Scientist: The target is a DUF1439 domain-containing protein from Azohydromonas, possibly a single domain of it.

Target sequence: MNTARRRLLLSFPFLGLAGCAGLGLPSQLTLTQAELDERLARRFPRTQRVLEVLELTLSAPRVALLPQSNRLACDFALGLRDRLFDSQYAGRIGFDTGLRWEPSDATLRLSQVTVQRLELDTAPRALSAQGQRLGRLLAEQLLEGFTLWQMPEEQHRRLQRAGLTVGPIEVTEQGLVARFTPLAPR

Starting minibinder: RRRKRRRIIRLFIEFIREIYRAFRRELERRSDDDDDDDDEDFLREFFRAAPLSFLFFAALFQIFNN

A model of the two together, with the target as the first chain:
Amino acid sequence: MNTARRRLLLSFPFLGLAGCAGLGLPSQLTLTQAELDERLARRFPRTQRVLEVLELTLSAPRVALLPQSNRLACDFALGLRDRLFDSQYAGRIGFDTGLRWEPSDATLRLSQVTVQRLELDTAPRALSAQGQRLGRLLAEQLLEGFTLWQMPEEQHRRLQRAGLTVGPIEVTEQGLVARFTPLAPR
Amino acid sequence: RRRKRRRIIRLFIEFIREIYRAFRRELERRSDDDDDDDDEDFLREFFRAAPLSFLFFAALFQIFNN
């Protein structure tokens, strides 16, 4: 076992833990690619009915980490069932997004969503480029602020007692990382 | 929240306006063709597109803003 590697691993976490060590808190929030995939797999497929007439299913979630831009790329299969006319349609929605921390409810949310693909068999083929762009802009607004992760209430209370919050979210090749930082407004 | 809702409503109205413009263009093209059977199928498809679009975005809203 290499003693030099052990010492290097201890130096940075020790400095980062100075404010949190007395409360049993980790020095940062982390979510690996595998944890992210697992959380999405538990939440999907998800079907929403509207007026017992239409069913929309989002399924087969895929997430890619984009560290060079500090964003996530997300993709879903869409299924749409029109129960009034007994029709089914298939499509895809693909978007990339930043992340933000919402301290008021301790959530990690999508921020600055850009919808890259919105394809559904029902869309009129004659729809102009402007019409297609308006559809993507509308989807962006509906996705904005979606909660990706909720911090457990006990952990959030511990951070608040320590005067800490979640700092900027970093997208790395291995996952999402955010350090705990002092609350900017007192 | 009310500002986000107003933006969503505005974008949806503009989107429906673009569906109407697509319908009008196709209707003008079909009247030059003089094929009434194709026009009936097109009109039925158009009258479905607007309500389906509303229901689709309503469902998407519910999934992501529940």

Colleague: All the structures and binding outcomes here are computed, with no affinity measurements behind them.

Scientist: In the binder's second helix, Ala59 touches the target's Gln48 and Leu56. Ile63 touches those and Leu58, and its backbone hydrogen-bonds to the target's Arg46. Should I expect Ala59→Ile with Ile63→Val to change binding?

Colleague: Yes, for the worse: the predicted complex becomes uncertain. Isoleucine may crowd position 59, or valine may underfill 63, but the edits cannot be separated. The starting design remains the incumbent.

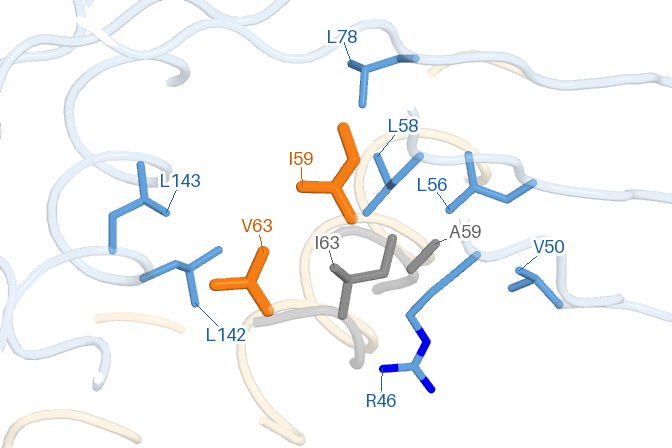
Ala59→Ile and Ile63→Val near the target's Arg46, Leu56 and Leu58, with old side chains gray, new ones orange and target residues blue. Dashes in these pictures mark polar contacts in a single prediction; only those that persist from model to model count as bonds in the text.

Scientist: Phe12, in the first helix, rests on the target's Leu138. How would a binder with Phe12→Ser fare?

Colleague: Likely worse than the incumbent. Serine only grazes Leu138, and new contacts from the binder's Leu52 and Phe57 to the target's Thr122 and Ala139 do not compensate. A small polar group probably leaves the leucine poorly covered.

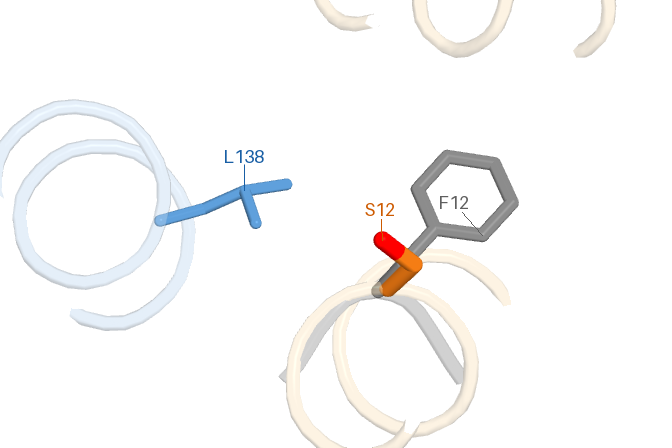
Phe12→Ser beside the target's Leu138.

Scientist: The binder's Arg48 lies against the target's Phe85. Is Arg48→Lys stronger, weaker or no change?

Colleague: No real change is predicted, so the incumbent stays. Lysine also lies against Phe85, and either long, positive side chain seems to suit the ring.

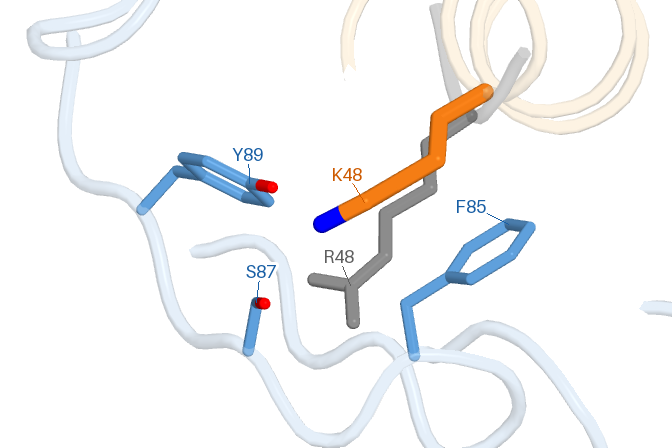
Arg48→Lys with the target's Phe85, Ser87 and Tyr89.

Scientist: Back to Ala59 and Ile63, which share the target's Gln48 and Leu56. What would Ala59→Leu with Ile63→Asp do to binding?

Colleague: Probably weaken it, and no dependable pose emerges. Burying aspartate's charge against leucines is usually costly, though the added bulk at 59 could also be responsible.

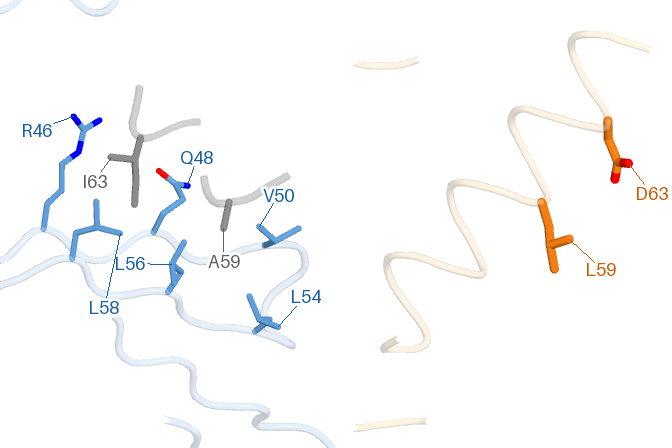
Ala59→Leu and Ile63→Asp laid onto the incumbent's pose, near the target's Gln48, Leu56 and Leu58.

Scientist: Characterise Ile63→Ala alone, where the isoleucine covers the target's Gln48, Leu56 and Leu58.

Colleague: Severely impaired binding is predicted, with no trustworthy placement on the target. Alanine could still form the backbone hydrogen bond, so the loss probably comes from removing hydrophobic bulk that fits against the target's strands.

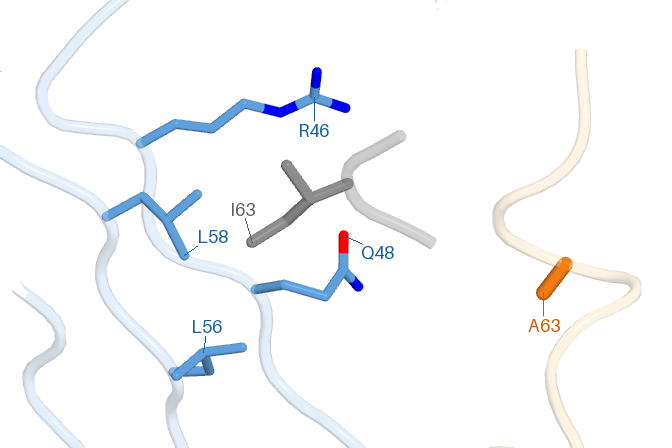
Ile63→Ala laid onto the incumbent's pose, with the target's Arg46, Gln48, Leu56 and Leu58.

Scientist: Phe15, in the first helix, meets the target's Leu127, Leu134 and Gly135. Should I expect Phe15→Leu to leave binding intact?

Colleague: No, it is predicted to be far worse, and the pose becomes unreliable. Glycine's lack of a side chain leaves room on the target's helix, which a broad ring may fill better than leucine.

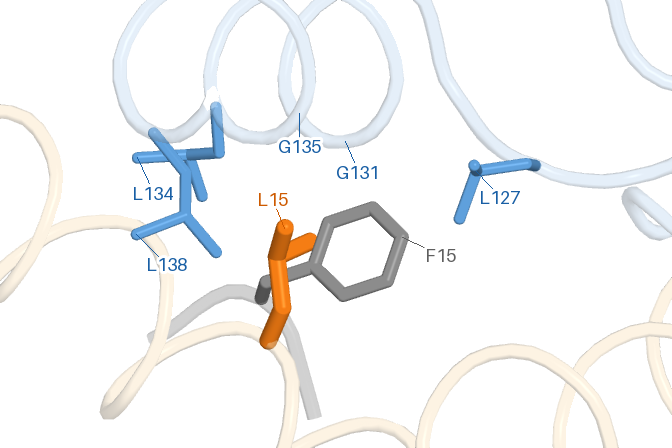
Phe15→Leu laid onto the incumbent's pose, near the target's Leu127, Leu134 and Gly135.

Scientist: The binder's Ala22 just brushes the target's Leu127, which Phe15 also touches. How would Phe15→Leu with Ala22→Asn compare?

Colleague: Likely far worse than the incumbent, again without a settled pose. The edit at 15 does that by itself, so we learn only that Asn22 does not rescue it.

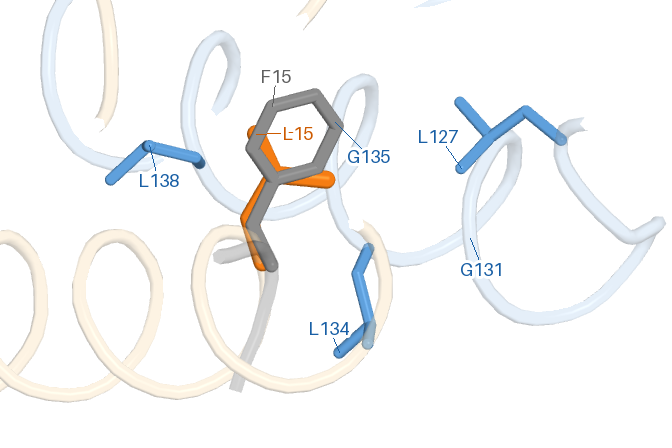
Phe15→Leu from this paired variant, laid onto the incumbent's pose near the target's Leu127, Leu134 and Gly135.

Scientist: Phe64, near the binder's C-terminus, sits against the target's Leu58, Leu143 and Phe146. Where does Phe64→Leu belong: stronger, weaker or unchanged?

Colleague: Much weaker, by prediction, with no convincing complex. Leucine is hydrophobic too, so this site probably needs the ring's reach and shape, perhaps including its aromatic contact with Phe146.

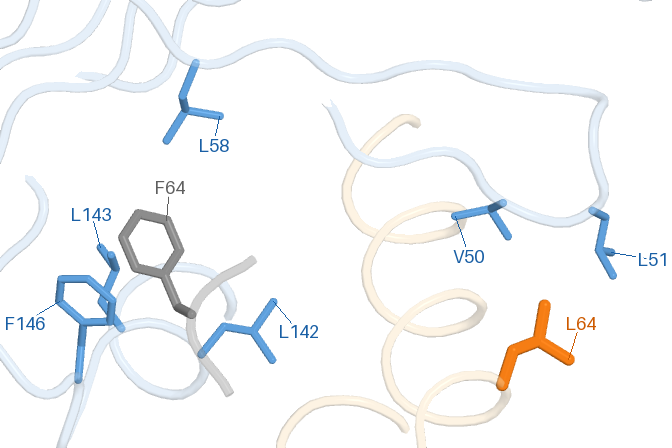
Phe64→Leu laid onto the incumbent's pose, near the target's Leu58, Leu143 and Phe146.

Scientist: The binder's Leu11 touches the target's Leu137 and Leu138, and its Arg48 touches Phe85. What would you expect from Leu11→Phe with Arg48→Gln?

Colleague: Probably much weaker binding, with the binder's placement in doubt. One edit adds bulk between helices and the other removes a charge beside a ring. This variant alone cannot say which matters.

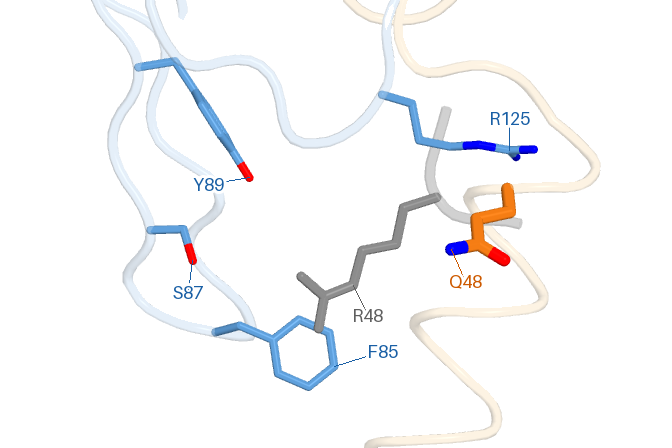
Arg48→Gln with the target's Phe85, Ser87, Tyr89 and Arg125.

Scientist: Then characterise Leu11→Phe by itself, facing those same two target leucines.

Colleague: Predicted binding is severely impaired, and the pose is again uncertain. This edit is enough to account for the previous loss, leaving Gln48 unjudged. The ring may be too large for the space between the helices.

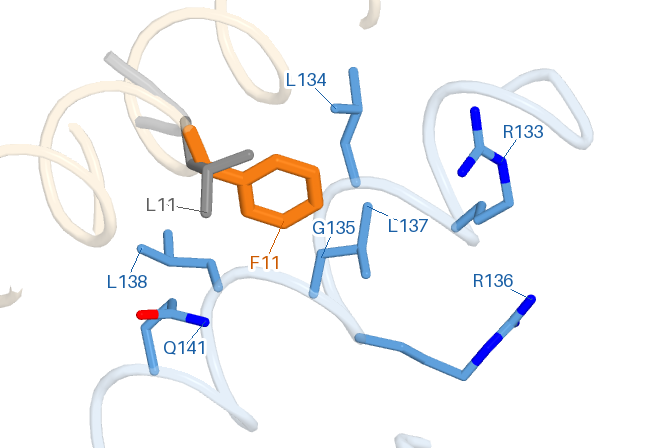
Leu11→Phe laid onto the incumbent's pose, near the target's Leu134, Leu137, Leu138 and Gln141.

Scientist: The binder's Glu14 lies on the target's Leu134, while its Leu60 meets Leu56, Ala139 and Leu142. Should Glu14→Arg with Leu60→Phe change binding?

Colleague: Yes, greatly for the worse in the prediction, which yields no reliable arrangement. Phenylalanine could overfill the space between the target's strand and helix, but the charge reversal at 14 may contribute too.

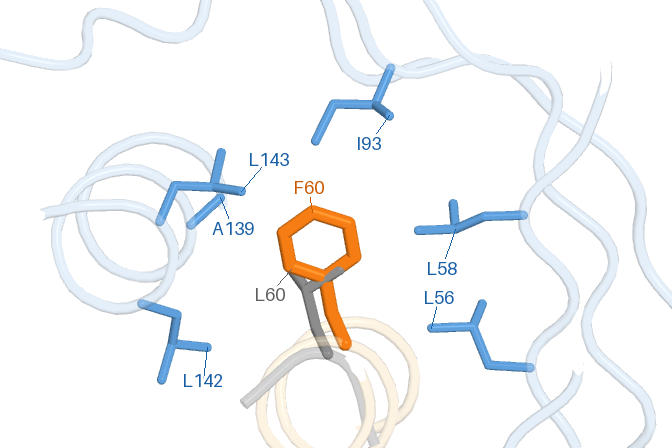
Leu60→Phe near the target's Leu56, Ala139 and Leu142.

Scientist: Asn66, the binder's terminal residue, hardly reaches the target's Arg46. How would Asn66→Glu fare?

Colleague: Likely on par with the incumbent, which stays. Glutamate also scarcely reaches Arg46, although the binder's Ile63 now leans on it. An opposite charge probably offers little from a loose chain end.

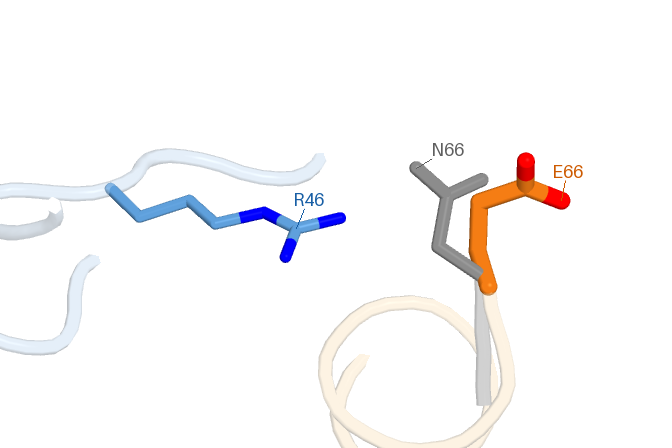
Asn66→Glu near the target's Arg46.

Scientist: Ile19, in the first helix, contacts Leu127 in a target loop. Is Ile19→Met stronger, weaker or no change?

Colleague: A stronger binder is predicted, and it becomes the incumbent. Methionine touches the same leucine, so the contacts do not explain the gain. Its flexible, unbranched chain may fit more comfortably or suit the helix better.

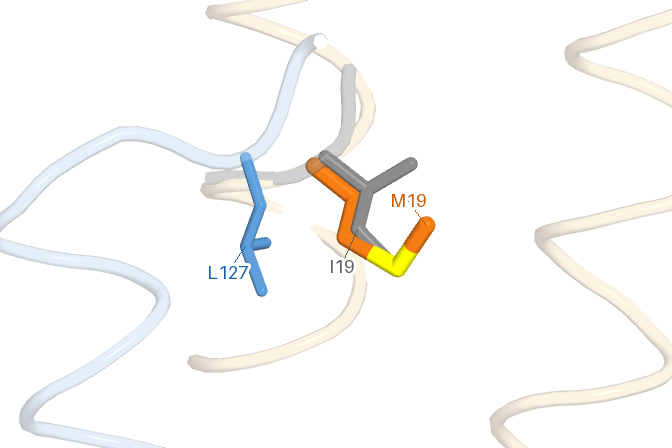
Ile19→Met beside the target's Leu127.

Scientist: With Met19 in place, the second helix's Glu45 touches the target's Pro124. What would Glu45→Tyr do?

Colleague: Probably weaken binding, so Glu45 stays. Tyrosine still touches Pro124, leaving no obvious explanation in the contacts. Losing a negative charge near the target's Arg125 is one possibility.

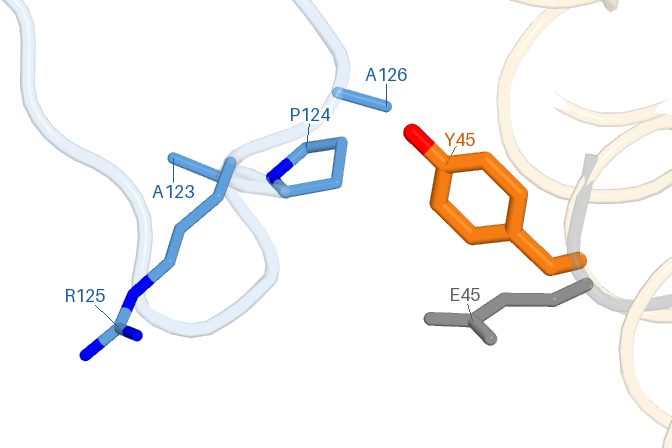
Glu45→Tyr with the target's Ala123, Pro124, Arg125 and Ala126.

Scientist: The binder's Phe46 has no consistent contact with the target, and its Gln62 rests on the target's Gln48. Characterise Phe46→Tyr with Gln62→Lys.

Colleague: Improved binding is predicted, and both edits join Met19 in the incumbent. Tyr46 still has no consistent contact, Lys62 still rests on Gln48, and the binder's Phe56 loses the target's Leu120. None of that explains the gain, and neither edit can be credited alone.

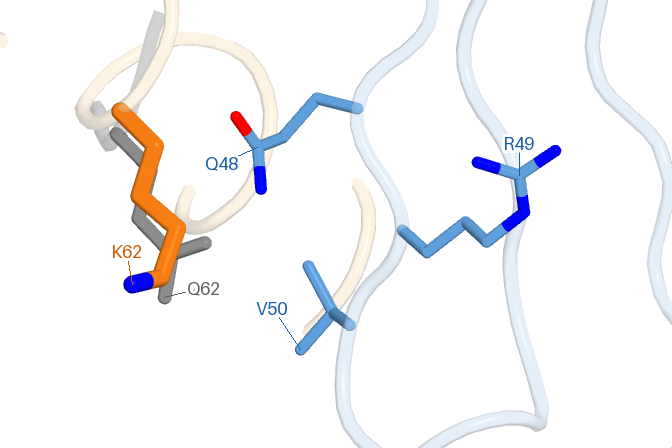
Gln62→Lys with the target's Gln48, Arg49 and Val50.

Scientist: In this incumbent, Glu45 lies against the target's Arg125 and forms a salt bridge with it. Should I expect Glu45→Tyr to change binding here?

Colleague: Yes, it is predicted to be far worse. Tyrosine touches Pro124 instead, and the binder's Phe15 and Leu52 lose the target's Gly131 and Asp82, respectively. Giving up the salt bridge may explain why this edit costs more than before.

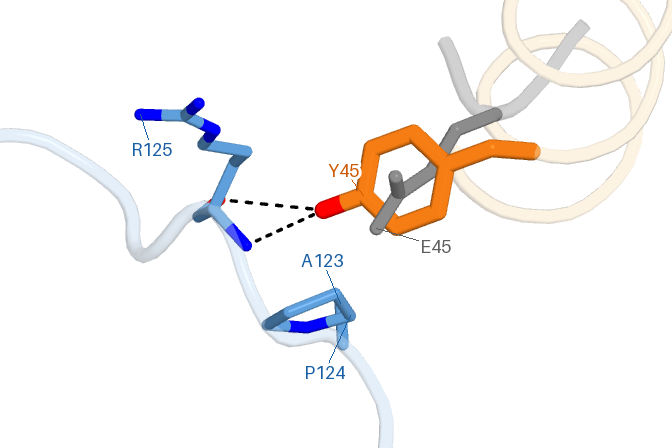
Glu45→Tyr with the target's Ala123, Pro124 and Arg125.

Scientist: Glu45 pairs with the target's Arg125, and Ile63 covers its Gln48, Leu56 and Leu58. How would Glu45→Tyr with Ile63→Met fare?

Colleague: Likely worse than the incumbent, so neither is kept. Tyr45 touches Pro124 and hydrogen-bonds to the backbone of the target's Ala123, but the salt bridge is gone. Met63 retains isoleucine's contacts, including the backbone hydrogen bond, and also lies against the target's Arg46 and Thr47. The loss is milder than with Tyr45 alone, suggesting that a long hydrophobic chain suits 63, though Met63 is untested by itself.

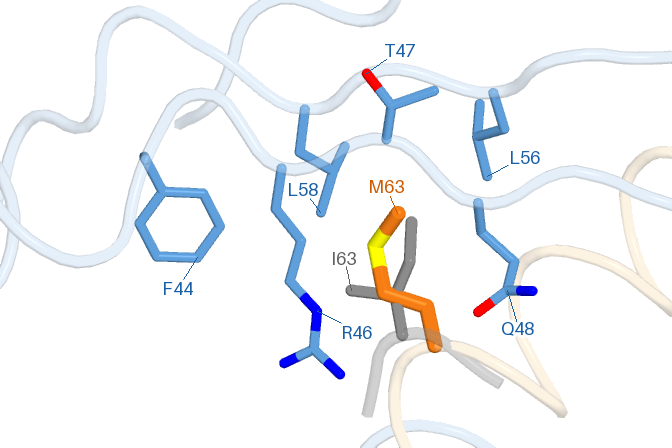
Ile63→Met with the target's Arg46, Thr47, Gln48, Leu56 and Leu58.

Scientist: Pro51, in the second helix, makes no lasting contact with the target. Is Pro51→Thr stronger, weaker or unchanged?

Colleague: Stronger, by prediction, making it the incumbent. Thr51 meets the target's Phe85, the binder's Leu52 gains Phe85 and Tyr89, and its Phe56 gains Leu80. Meanwhile, its Glu45 no longer packs against the target's Arg125, nor its Ala59 against Gln48. Replacing proline restores a backbone hydrogen-bond donor and may let the helix settle closer.

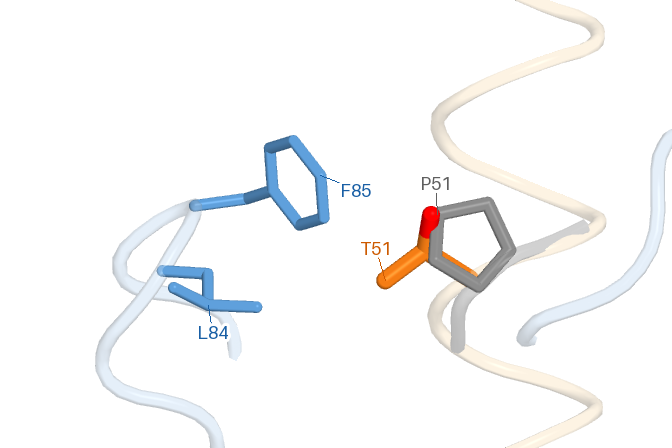
Pro51→Thr beside the target's Leu84 and Phe85.

Scientist: Which design is best overall?

Colleague: The one carrying Ile19→Met, Phe46→Tyr, Pro51→Thr and Gln62→Lys. It is predicted to bind far better than the starting design, with a confidently modelled interface.

Its sequence is: RRRKRRRIIRLFIEFIREMYRAFRRELERRSDDDDDDDDEDFLREYFRAATLSFLFFAALFKIFNN

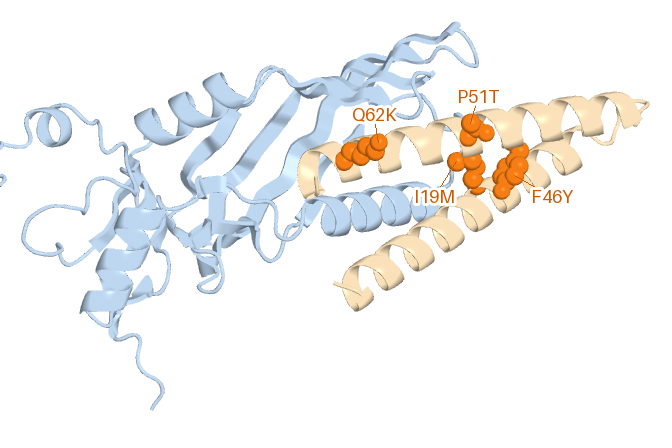
The final complex, with the target pale blue, the binder pale orange and side chains that differ from the start shown as orange spheres.

Scientist: What does this target want from a binder?

Colleague: The predictions favor closely fitted hydrophobic side chains on both binder helices. On the first, they favor leucine at 11 and phenylalanine at 12 and 15, covering the target's helix from Leu134 to Leu138, with methionine at 19 against its Leu127. On the second, they favor a sizeable hydrophobic residue at 63 against the target's strands, phenylalanine at 64 beside its Phe146, and threonine over proline at 51. The binder's Leu52, Phe56, Phe57 and Leu60 extend this core, though none is tested alone.

Around the edge, the binder's Lys4, Arg7, Glu18 and Asn65 supply modelled hydrogen bonds. Arginine or lysine suits position 48, glutamate is preferred to tyrosine at 45, and Tyr46 and Lys62 are supported only as a pair.

The predictions argue against shrinking 12, 15 or 64, cutting 63 down to alanine, or putting a ring at 11. Extra bulk at 59 or 60 and a charge at 63 are also suspect, but that evidence comes only from combined edits.